The target is UPF0548 protein At2g17695 from Arabidopsis thaliana.

Target sequence: MVFLSWGRPSSEQQQQVINKTGTFNYDNKYRGVSSRSIAKLKEDSEIDKDGFLINHARVLVGSGRESYEKGKKALQNWKHFGMDWAFVDPATPVETGKKFCICVKEVLPWVMLPLQVVYVDESRKSRKGPAHFGYGSGTLQGHLLAGEEKFSIELDGNGEVWYEITSFSKPAHFLSFLGYPYVKLRQKHFARHSSEAVLKHVNAS

Starting minibinder sequence: MSKSEKILRFIFGLFREKAEMMYSEYKEDYKNRVSGKDKRIQFDDDDEEMRNSYEKFTELVKV

This is the structural model for those sequences.
Amino acid sequence: MVFLSWGRPSSEQQQQVINKTGTFNYDNKYRGVSSRSIAKLKEDSEIDKDGFLINHARVLVGSGRESYEKGKKALQNWKHFGMDWAFVDPATPVETGKKFCICVKEVLPWVMLPLQVVYVDESRKSRKGPAHFGYGSGTLQGHLLAGEEKFSIELDGNGEVWYEITSFSKPAHFLSFLGYPYVKLRQKHFARHSSEAVLKHVNAS
Amino acid sequence: MSKSEKILRFIFGLFREKAEMMYSEYKEDYKNRVSGKDKRIQFDDDDEEMRNSYEKFTELVKV
């Protein structure tokens, strides 16, 4: 089952998808695994054995505490989906258990992809030191892919601010399976435009 | 070619122009990263894998 809309999806259409979707469409043993470091993900032979593709992007978006706080607010307001061809309802709270749709415009229709927030992680070692804010979401029944994706903002020990996308996913529909070469291109395309959107917001006055 | 193959080829053919644009974007980004022009981005890229994926897509939509 694939959730489509000819026009920009309304809040009501998104809520109908959320009400009709089921549970996570990937094995429970992988729940929360996107929170691991990229090194740990790549070491896990079970991920590769089960057919998941790992994607990772890490982009320098600023420096200092103010840039970090702007980046965190950008994630909380879904600005990492700030592009003409994708969005999440900006009123959606970034909270564990929250179901939501990523709405993506493909050639003709919009596709509504249901997900659920699996975790929200935030840490701050000191007032001046490193900080991290991130969340992971897992795909629900009706999503074209099966897997989990983490979006995060980090203020590192050098005072640099990084936006990071980490995911593992595989096809969950025969069209995404047969069109998987296109899906791989789409994932790289998304990572680029999402990073530009976050960079824009962090550097706005 | 079977009827099913024709239908799938038609469907994925609708995506041809977008796939070309995205691959061109990827190639330019990859070039800038490996040349050192853009050091802000740390992607896990495999240029051969991405080229192979694009070639598979073009075969999928081949006329």

All structures here are computed, and every effect on binding is a prediction that no experiment has tested.

## Candidate 1: Larger aromatics

What happens when the binder takes Phe15 to Trp in its first helix and Leu60 to Tyr in its second?

The pair is expected to hurt. Phe15 lies against the target's Glu106, Val107 and Tyr182, whereas Trp keeps only Tyr182. Tyr60 settles against target Leu178, but binder Leu8 and Phe12 lose that residue. The larger rings may fit less well, though neither can be blamed alone. The starting design remains the current lead.

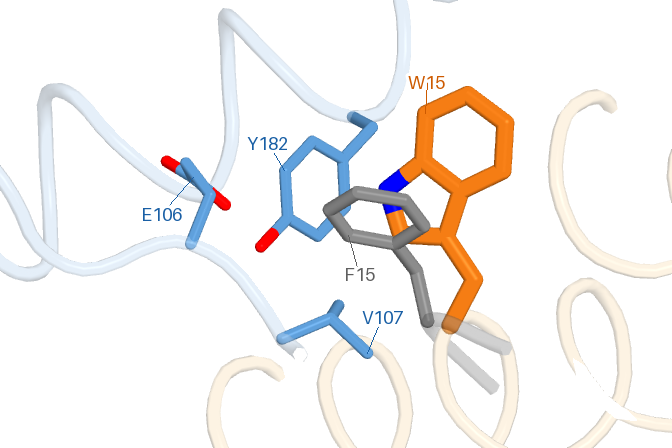
Phe15 to Trp, with the old side chain in gray, the new one in orange, and target Glu106, Val107 and Tyr182 in blue. In every panel, a dashed line is a polar contact in that particular model; the description keeps to bonds found in a majority of the models.

## Candidate 2: An isomer in the strand

Does Ile41 to Leu, in the binder's strand, make a difference?

It performs about the same in silico and is not kept. Both side chains rest on target Val59, which suggests that this hydrophobic contact tolerates either branching pattern.

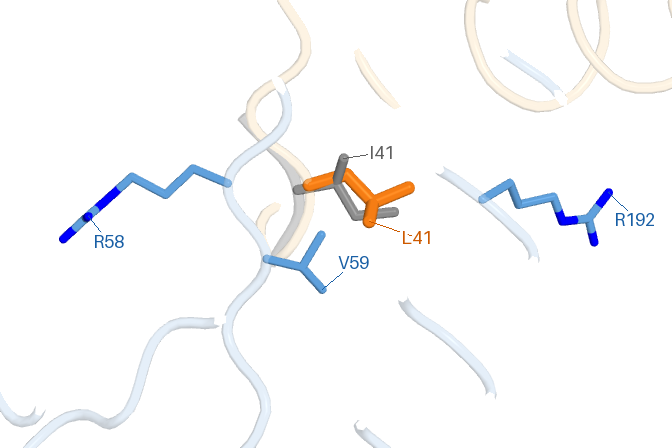
Ile41 to Leu beside target Arg58, Val59 and Arg192.

## Candidate 3: Along the first helix

How do Met22 to Leu and Asp29 to Ser fare together?

This candidate underperforms the current lead in silico and is dropped. Like Met, Leu22 touches the target's Tyr182, Leu185, Arg186 and His189, although neighboring binder Met21 loses His189. The short, neutral Ser29 gives up Asp's salt bridge to target Arg192. Which mutation causes the decline cannot be told from this pair.

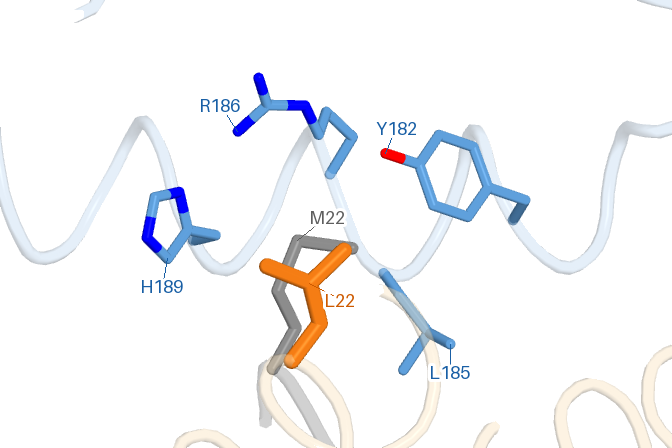
Met22 to Leu among target Tyr182, Leu185, Arg186 and His189.

## Candidate 4: From ring to chain

What does Phe43 to Met do in the binder's strand?

It is expected to help, and this candidate becomes the current lead. Phe contacts the target's Ala57 and Ala191, while Met keeps only Ala57. Elsewhere, binder Leu14 and Tyr54 gain target Val107 and Leu185 respectively, as binder Leu8 and Phe12 leave target Leu178. The contacts alone do not explain the gain, but a flexible chain may fit between the target's strand and helix more easily than a rigid ring.

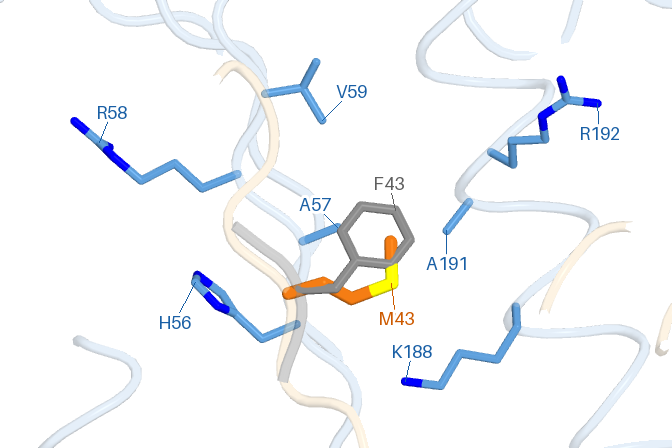
Phe43 to Met near target Ala57, Lys188, Ala191 and Arg192.

## Candidate 5: Around the strand

What follows from combining Arg40 to Lys, Gln42 to Glu and Met43 to Phe?

The combination is expected to hurt, so the current lead stands. Lys40, in the loop before the strand, preserves the backbone hydrogen bond to target Leu60. Glu42 preserves the one to target Arg58 and adds a salt bridge there. Phe43 regains target Ala191, while binder Asp44 loses a backbone hydrogen bond to target Lys188. Candidate 4 makes the returning Phe a plausible cause, though the other mutations may contribute.

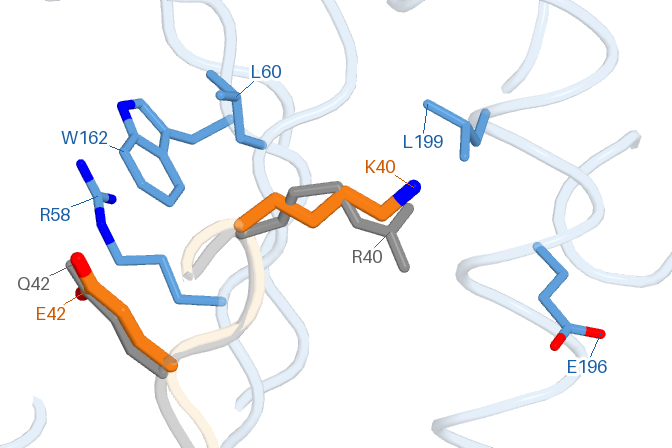
Gln42 to Glu and Arg40 to Lys, with target Arg58, Leu60, Trp162, Glu196 and Leu199.

## Candidate 6: The isomer near Met43

Does Ile41 to Leu behave differently with Met43 in place?

Again the prediction hardly moves, and Ile stays. Leu only grazes the target's Arg58 and Val59, where Ile sat firmly on Val59, so close packing here appears dispensable.

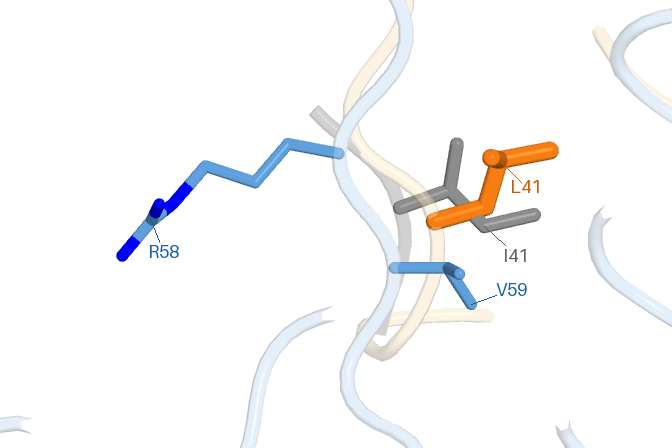
Ile41 to Leu next to target Arg58 and Val59.

## Candidate 7: Along the second helix

How does the binder respond to Ser53 to Ala and Lys56 to Glu?

It roughly ties the current lead in silico, and neither mutation is kept. Both positions still touch target Pro181. Ala53 also reaches target Lys184, which loses its salt bridge with binder Glu49. This patch seems tolerant even of a charge reversal, unless opposing effects cancel.

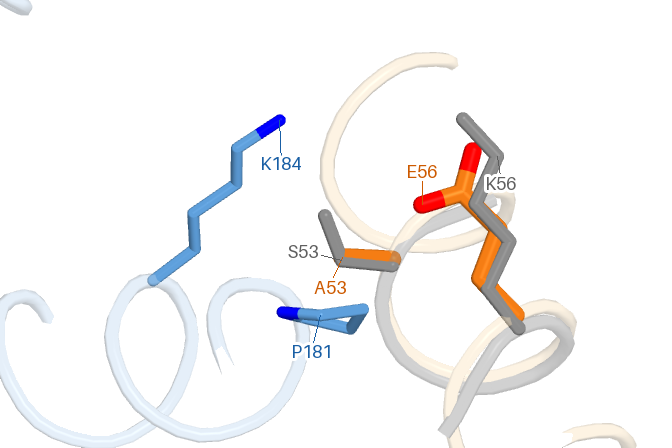
Ser53 to Ala and Lys56 to Glu facing target Pro181 and Lys184.

## Candidate 8: Branching at position 22

What is the effect of Met22 to Leu alone?

It is expected to hurt slightly and is set aside. Leu retains the target's Tyr182, Leu185, Arg186 and His189, but binder Met21 loses target His189 and binder Leu14 loses target Val107. Other contacts form near the start of the helix, so the small cost has no clear source.

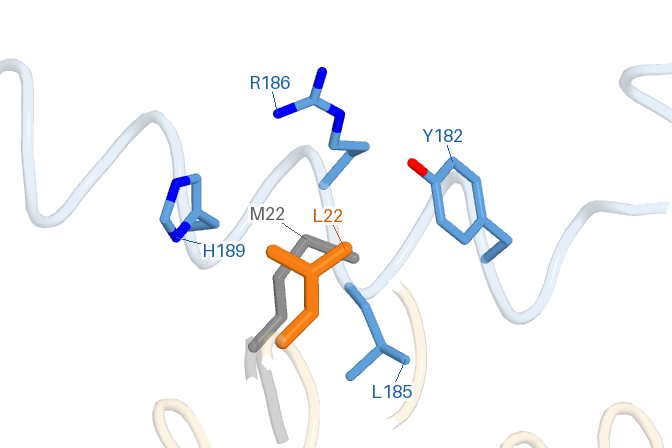
Met22 to Leu against target Tyr182, Leu185, Arg186 and His189.

## Candidate 9: Helix and strand together

What comes of pairing Lys18 to Met with Ile41 to Leu?

The pair slightly outperforms the current lead in silico, and both mutations carry forward. Lys18, in the first helix, leans on target Tyr182 but brings its positive charge near target Arg186. Met keeps the Tyr182 contact without that charge. Leu41 again only brushes target Arg58 and Val59. Because it made no difference alone in candidate 6, relief of repulsion at position 18 is the likelier explanation.

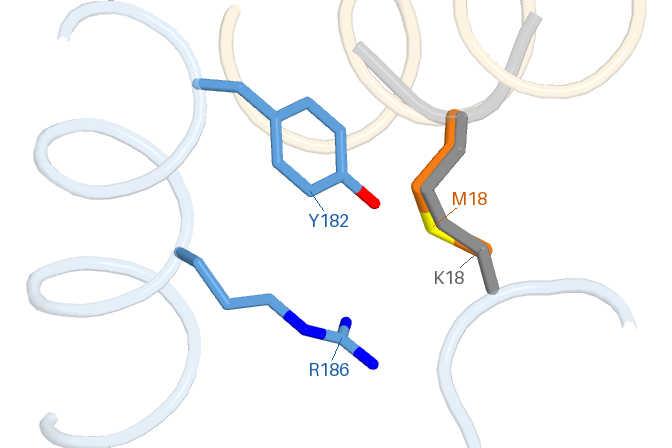
Lys18 to Met beside target Tyr182 and Arg186.

## Candidate 10: Three strand positions

How do Leu41 to Ile, Gln42 to Glu and Met43 to Phe perform as a set?

They underperform in silico and are discarded. Ile41 restores packing with target Val59, and Glu42 adds a salt bridge to target Arg58. Phe43, however, finds no lasting partner, whereas Met touched target Ala57. The mutations are not separated here, but the result again fits a preference for Met at position 43.

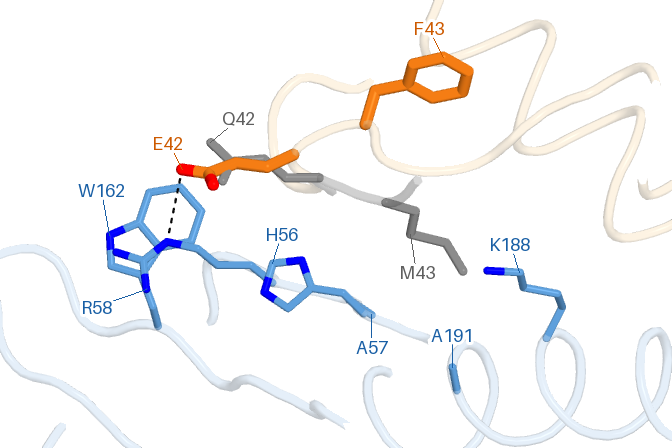
Gln42 to Glu and Met43 to Phe near target Ala57, Arg58, Trp162 and Ala191.

## Candidate 11: A hydroxyl and a shorter branch

What do Phe15 to Tyr and Leu41 to Val change?

They are expected neither to help nor to hurt, and the current lead stays. Tyr15 keeps Phe's contacts with target Val107 and Tyr182, and hydrogen bonds to the backbone of target Glu106 in place of packing against it. Val41 sits more closely on target Val59 than Leu did. The new hydrogen bond may only repay the cost of taking a hydroxyl out of water.

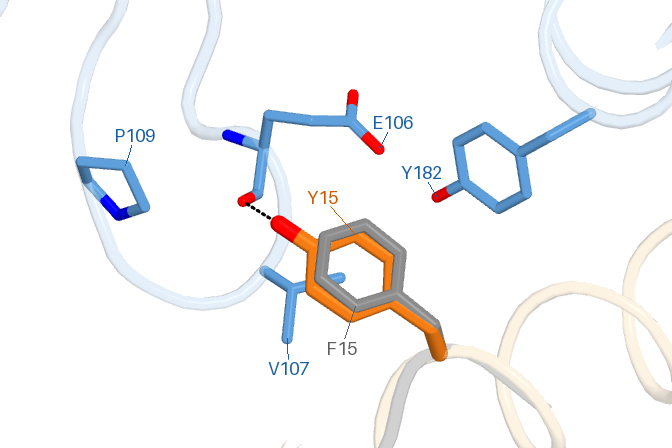
Phe15 to Tyr with target Glu106, Val107, Pro109 and Tyr182.

## Candidate 12: The ring at position 26

How does Tyr26 to Trp, in the first helix, affect the design?

A slight benefit is expected, making this the current lead. Trp itself makes less contact with target Lys188 than Tyr did, so its own packing does not explain the result. The effect may be indirect: binder Ala19 regains target Tyr182 and binder Asp44 recovers its backbone hydrogen bond with target His56, although salt bridges to target Lys184 and Lys188 are lost.

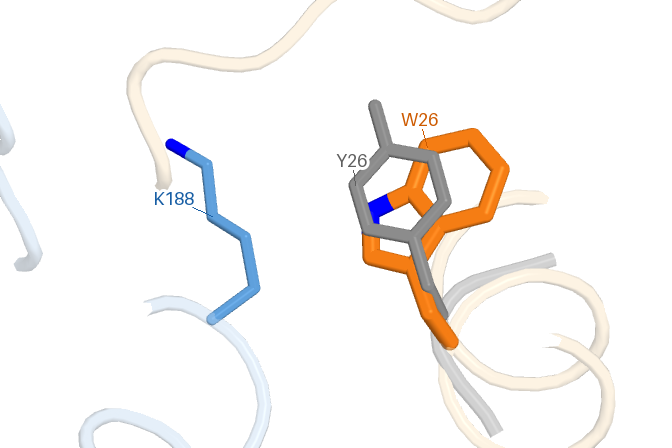
Tyr26 to Trp beside target Lys188.

## Candidate 13: Across both helices

Where do Phe15 to Leu, Trp26 to Gln and Met50 to Ile leave the binder?

It underperforms the current lead in silico, and none of the three is kept. Leu15 still meets target Val107 and Tyr182. Gln26 lies closer against target Lys188 and hydrogen bonds to the backbone of target Leu185, while Ile50 nearly loses Met's hold on both residues. Reduced aromatic surface or the shorter reach of Ile could be responsible, but neither is tested alone.

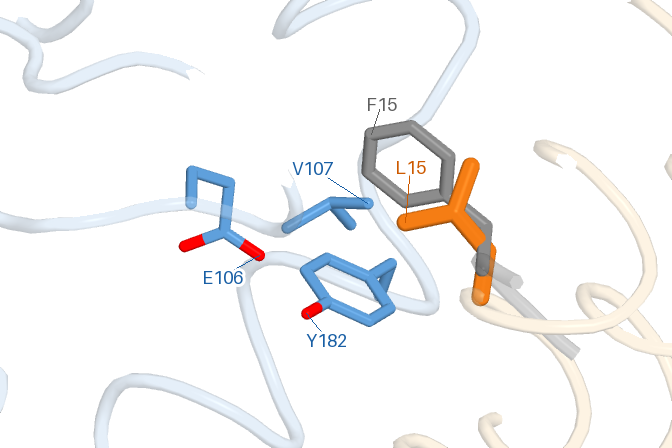
Phe15 to Leu near target Glu106, Val107 and Tyr182.

## Candidate 14: Charge and bulk

What is the net effect of Glu25 to Asn and Leu41 to Trp?

The candidate comes out about level in silico and is not adopted. Glu25, in the first helix, hydrogen bonds to the target's His189 and His193 and forms a salt bridge with its Arg192. The shorter, neutral Asn loses all of these. Trp41 reaches farther than Leu, covering target Val59, Arg192 and Ser195. A loss and a gain may cancel, or both may matter little.

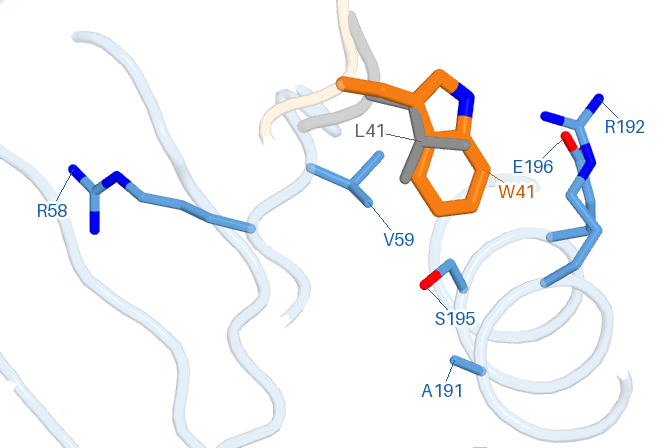
Leu41 to Trp among target Val59, Arg192, Ser195 and their neighbors.

## Candidate 15: One mutation in each helix

Does Met22 to Leu with Ser53 to Ala shift the prediction?

No appreciable change is expected, so the current lead holds. Leu22 keeps the target's Tyr182, Leu185, Arg186 and His189, and Ala53 rests on target Pro181 as Ser did. Binder Met18 gains target Val107, perhaps offsetting the contacts that binder Met21 and Glu25 lose with target His189.

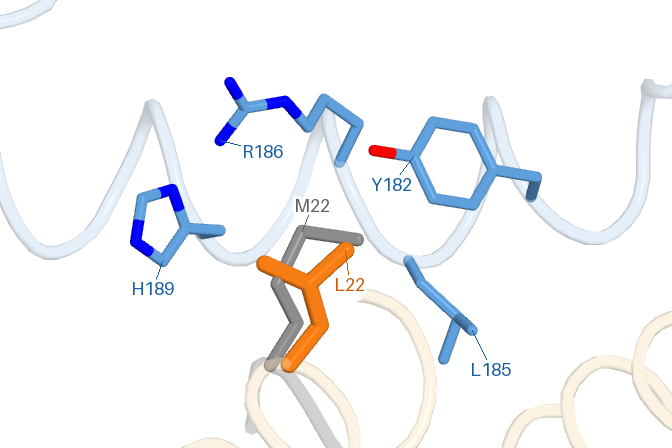
Met22 to Leu facing target Tyr182, Leu185, Arg186 and His189.

## Candidate 16: Position 22 in a new setting

How does Met22 to Leu fare alone, now that the binder carries Met18, Leu41 and Trp26?

It roughly matches the current lead in silico and is not retained. Leu has the same target partners as Met, and the shifts around target Val107 and His189 repeat those of candidate 15. The slight penalty in candidate 8 therefore seems to depend on the surrounding sequence.

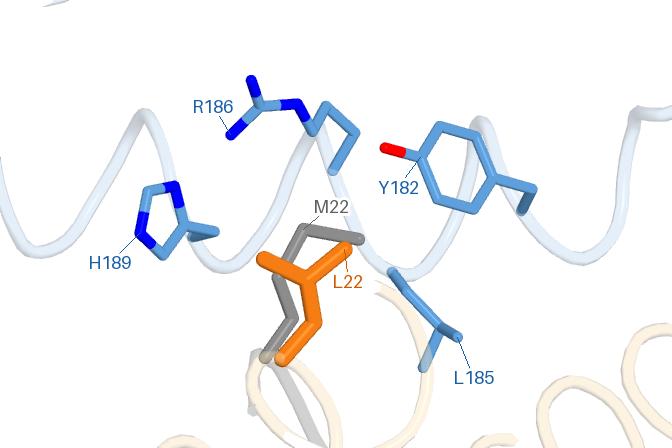
Met22 to Leu alongside target Tyr182, Leu185, Arg186 and His189.

## Candidate 17: Three helical positions

What happens when Met22 to Leu, Asp29 to Ser and Ser53 to Ala come together?

The trio is expected to help slightly, and all three mutations are kept. Leu22 and Ala53 preserve their predecessors' contacts, while Ser29 loses the salt bridge to target Arg192 and scarcely reaches it. Binder Met43 gains target Lys188. Only Ser29 distinguishes this design from candidate 15, so it appears to tip the balance, for reasons its contacts do not reveal. Since Leu22 with Ser29 underperforms in candidate 3, any benefit probably depends on context.

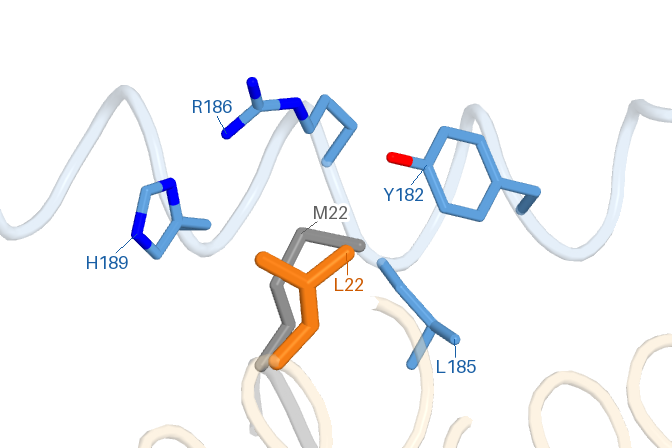
Met22 to Leu shown with target Tyr182, Leu185, Arg186 and His189.

## The resulting design

Candidate 17 is the best overall and far outperforms the starting design in silico. It carries Lys18 to Met, Met22 to Leu, Tyr26 to Trp, Asp29 to Ser, Ile41 to Leu, Phe43 to Met and Ser53 to Ala.

Its sequence: MSKSEKILRFIFGLFREMAEMLYSEWKESYKNRVSGKDKRLQMDDDDEEMRNAYEKFTELVKV

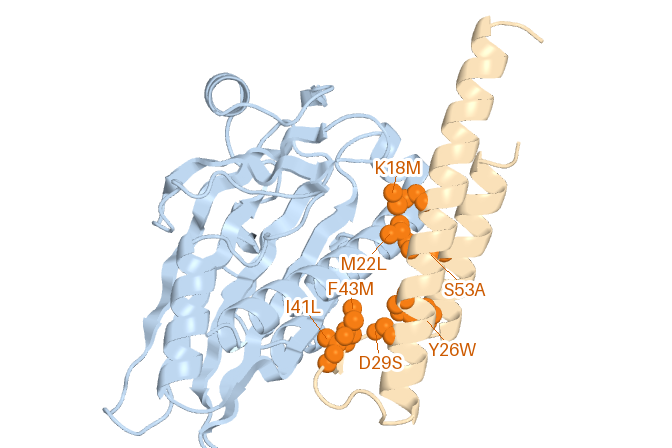
The whole final complex, with the target in pale blue, the binder in pale orange and the side chains that differ from the start as orange spheres.

## What this target wants

The predictions favor a binder that pairs a strand with the target's and lays hydrophobic helix faces beside it. Binder positions 40, 42 and 44 make backbone hydrogen bonds to target Leu60, Arg58 and His56, and Asp44 adds salt bridges to target Lys42 and Lys188. The clearest preference is for flexible Met over Phe at position 43, while position 41 accepts a range of hydrophobic residues.

On the binder's first helix, the models favor Phe or Tyr at 15 and an uncharged, hydrophobic residue at 18, both against target Val107 and Tyr182. Met or Leu serves at 22, and Trp has a slight edge over Tyr at 26. Glu25 supplies polar contacts to target Arg192 and His193, though it is not shown to be essential, and position 29 need not always be acidic. On the second helix, Met50, Tyr54 and Phe57 cover target Lys188, Leu185 and Tyr182, with a small residue at 53 against target Pro181.

The predictions argue against Phe at 43 and, more mildly, a positive charge at 18 near target Arg186. Trp or Leu at 15, Gln at 26, Lys at 40, Glu at 42, Ile at 50 and Tyr at 60 deserve caution, although each underperforms in a combination and is never tested alone.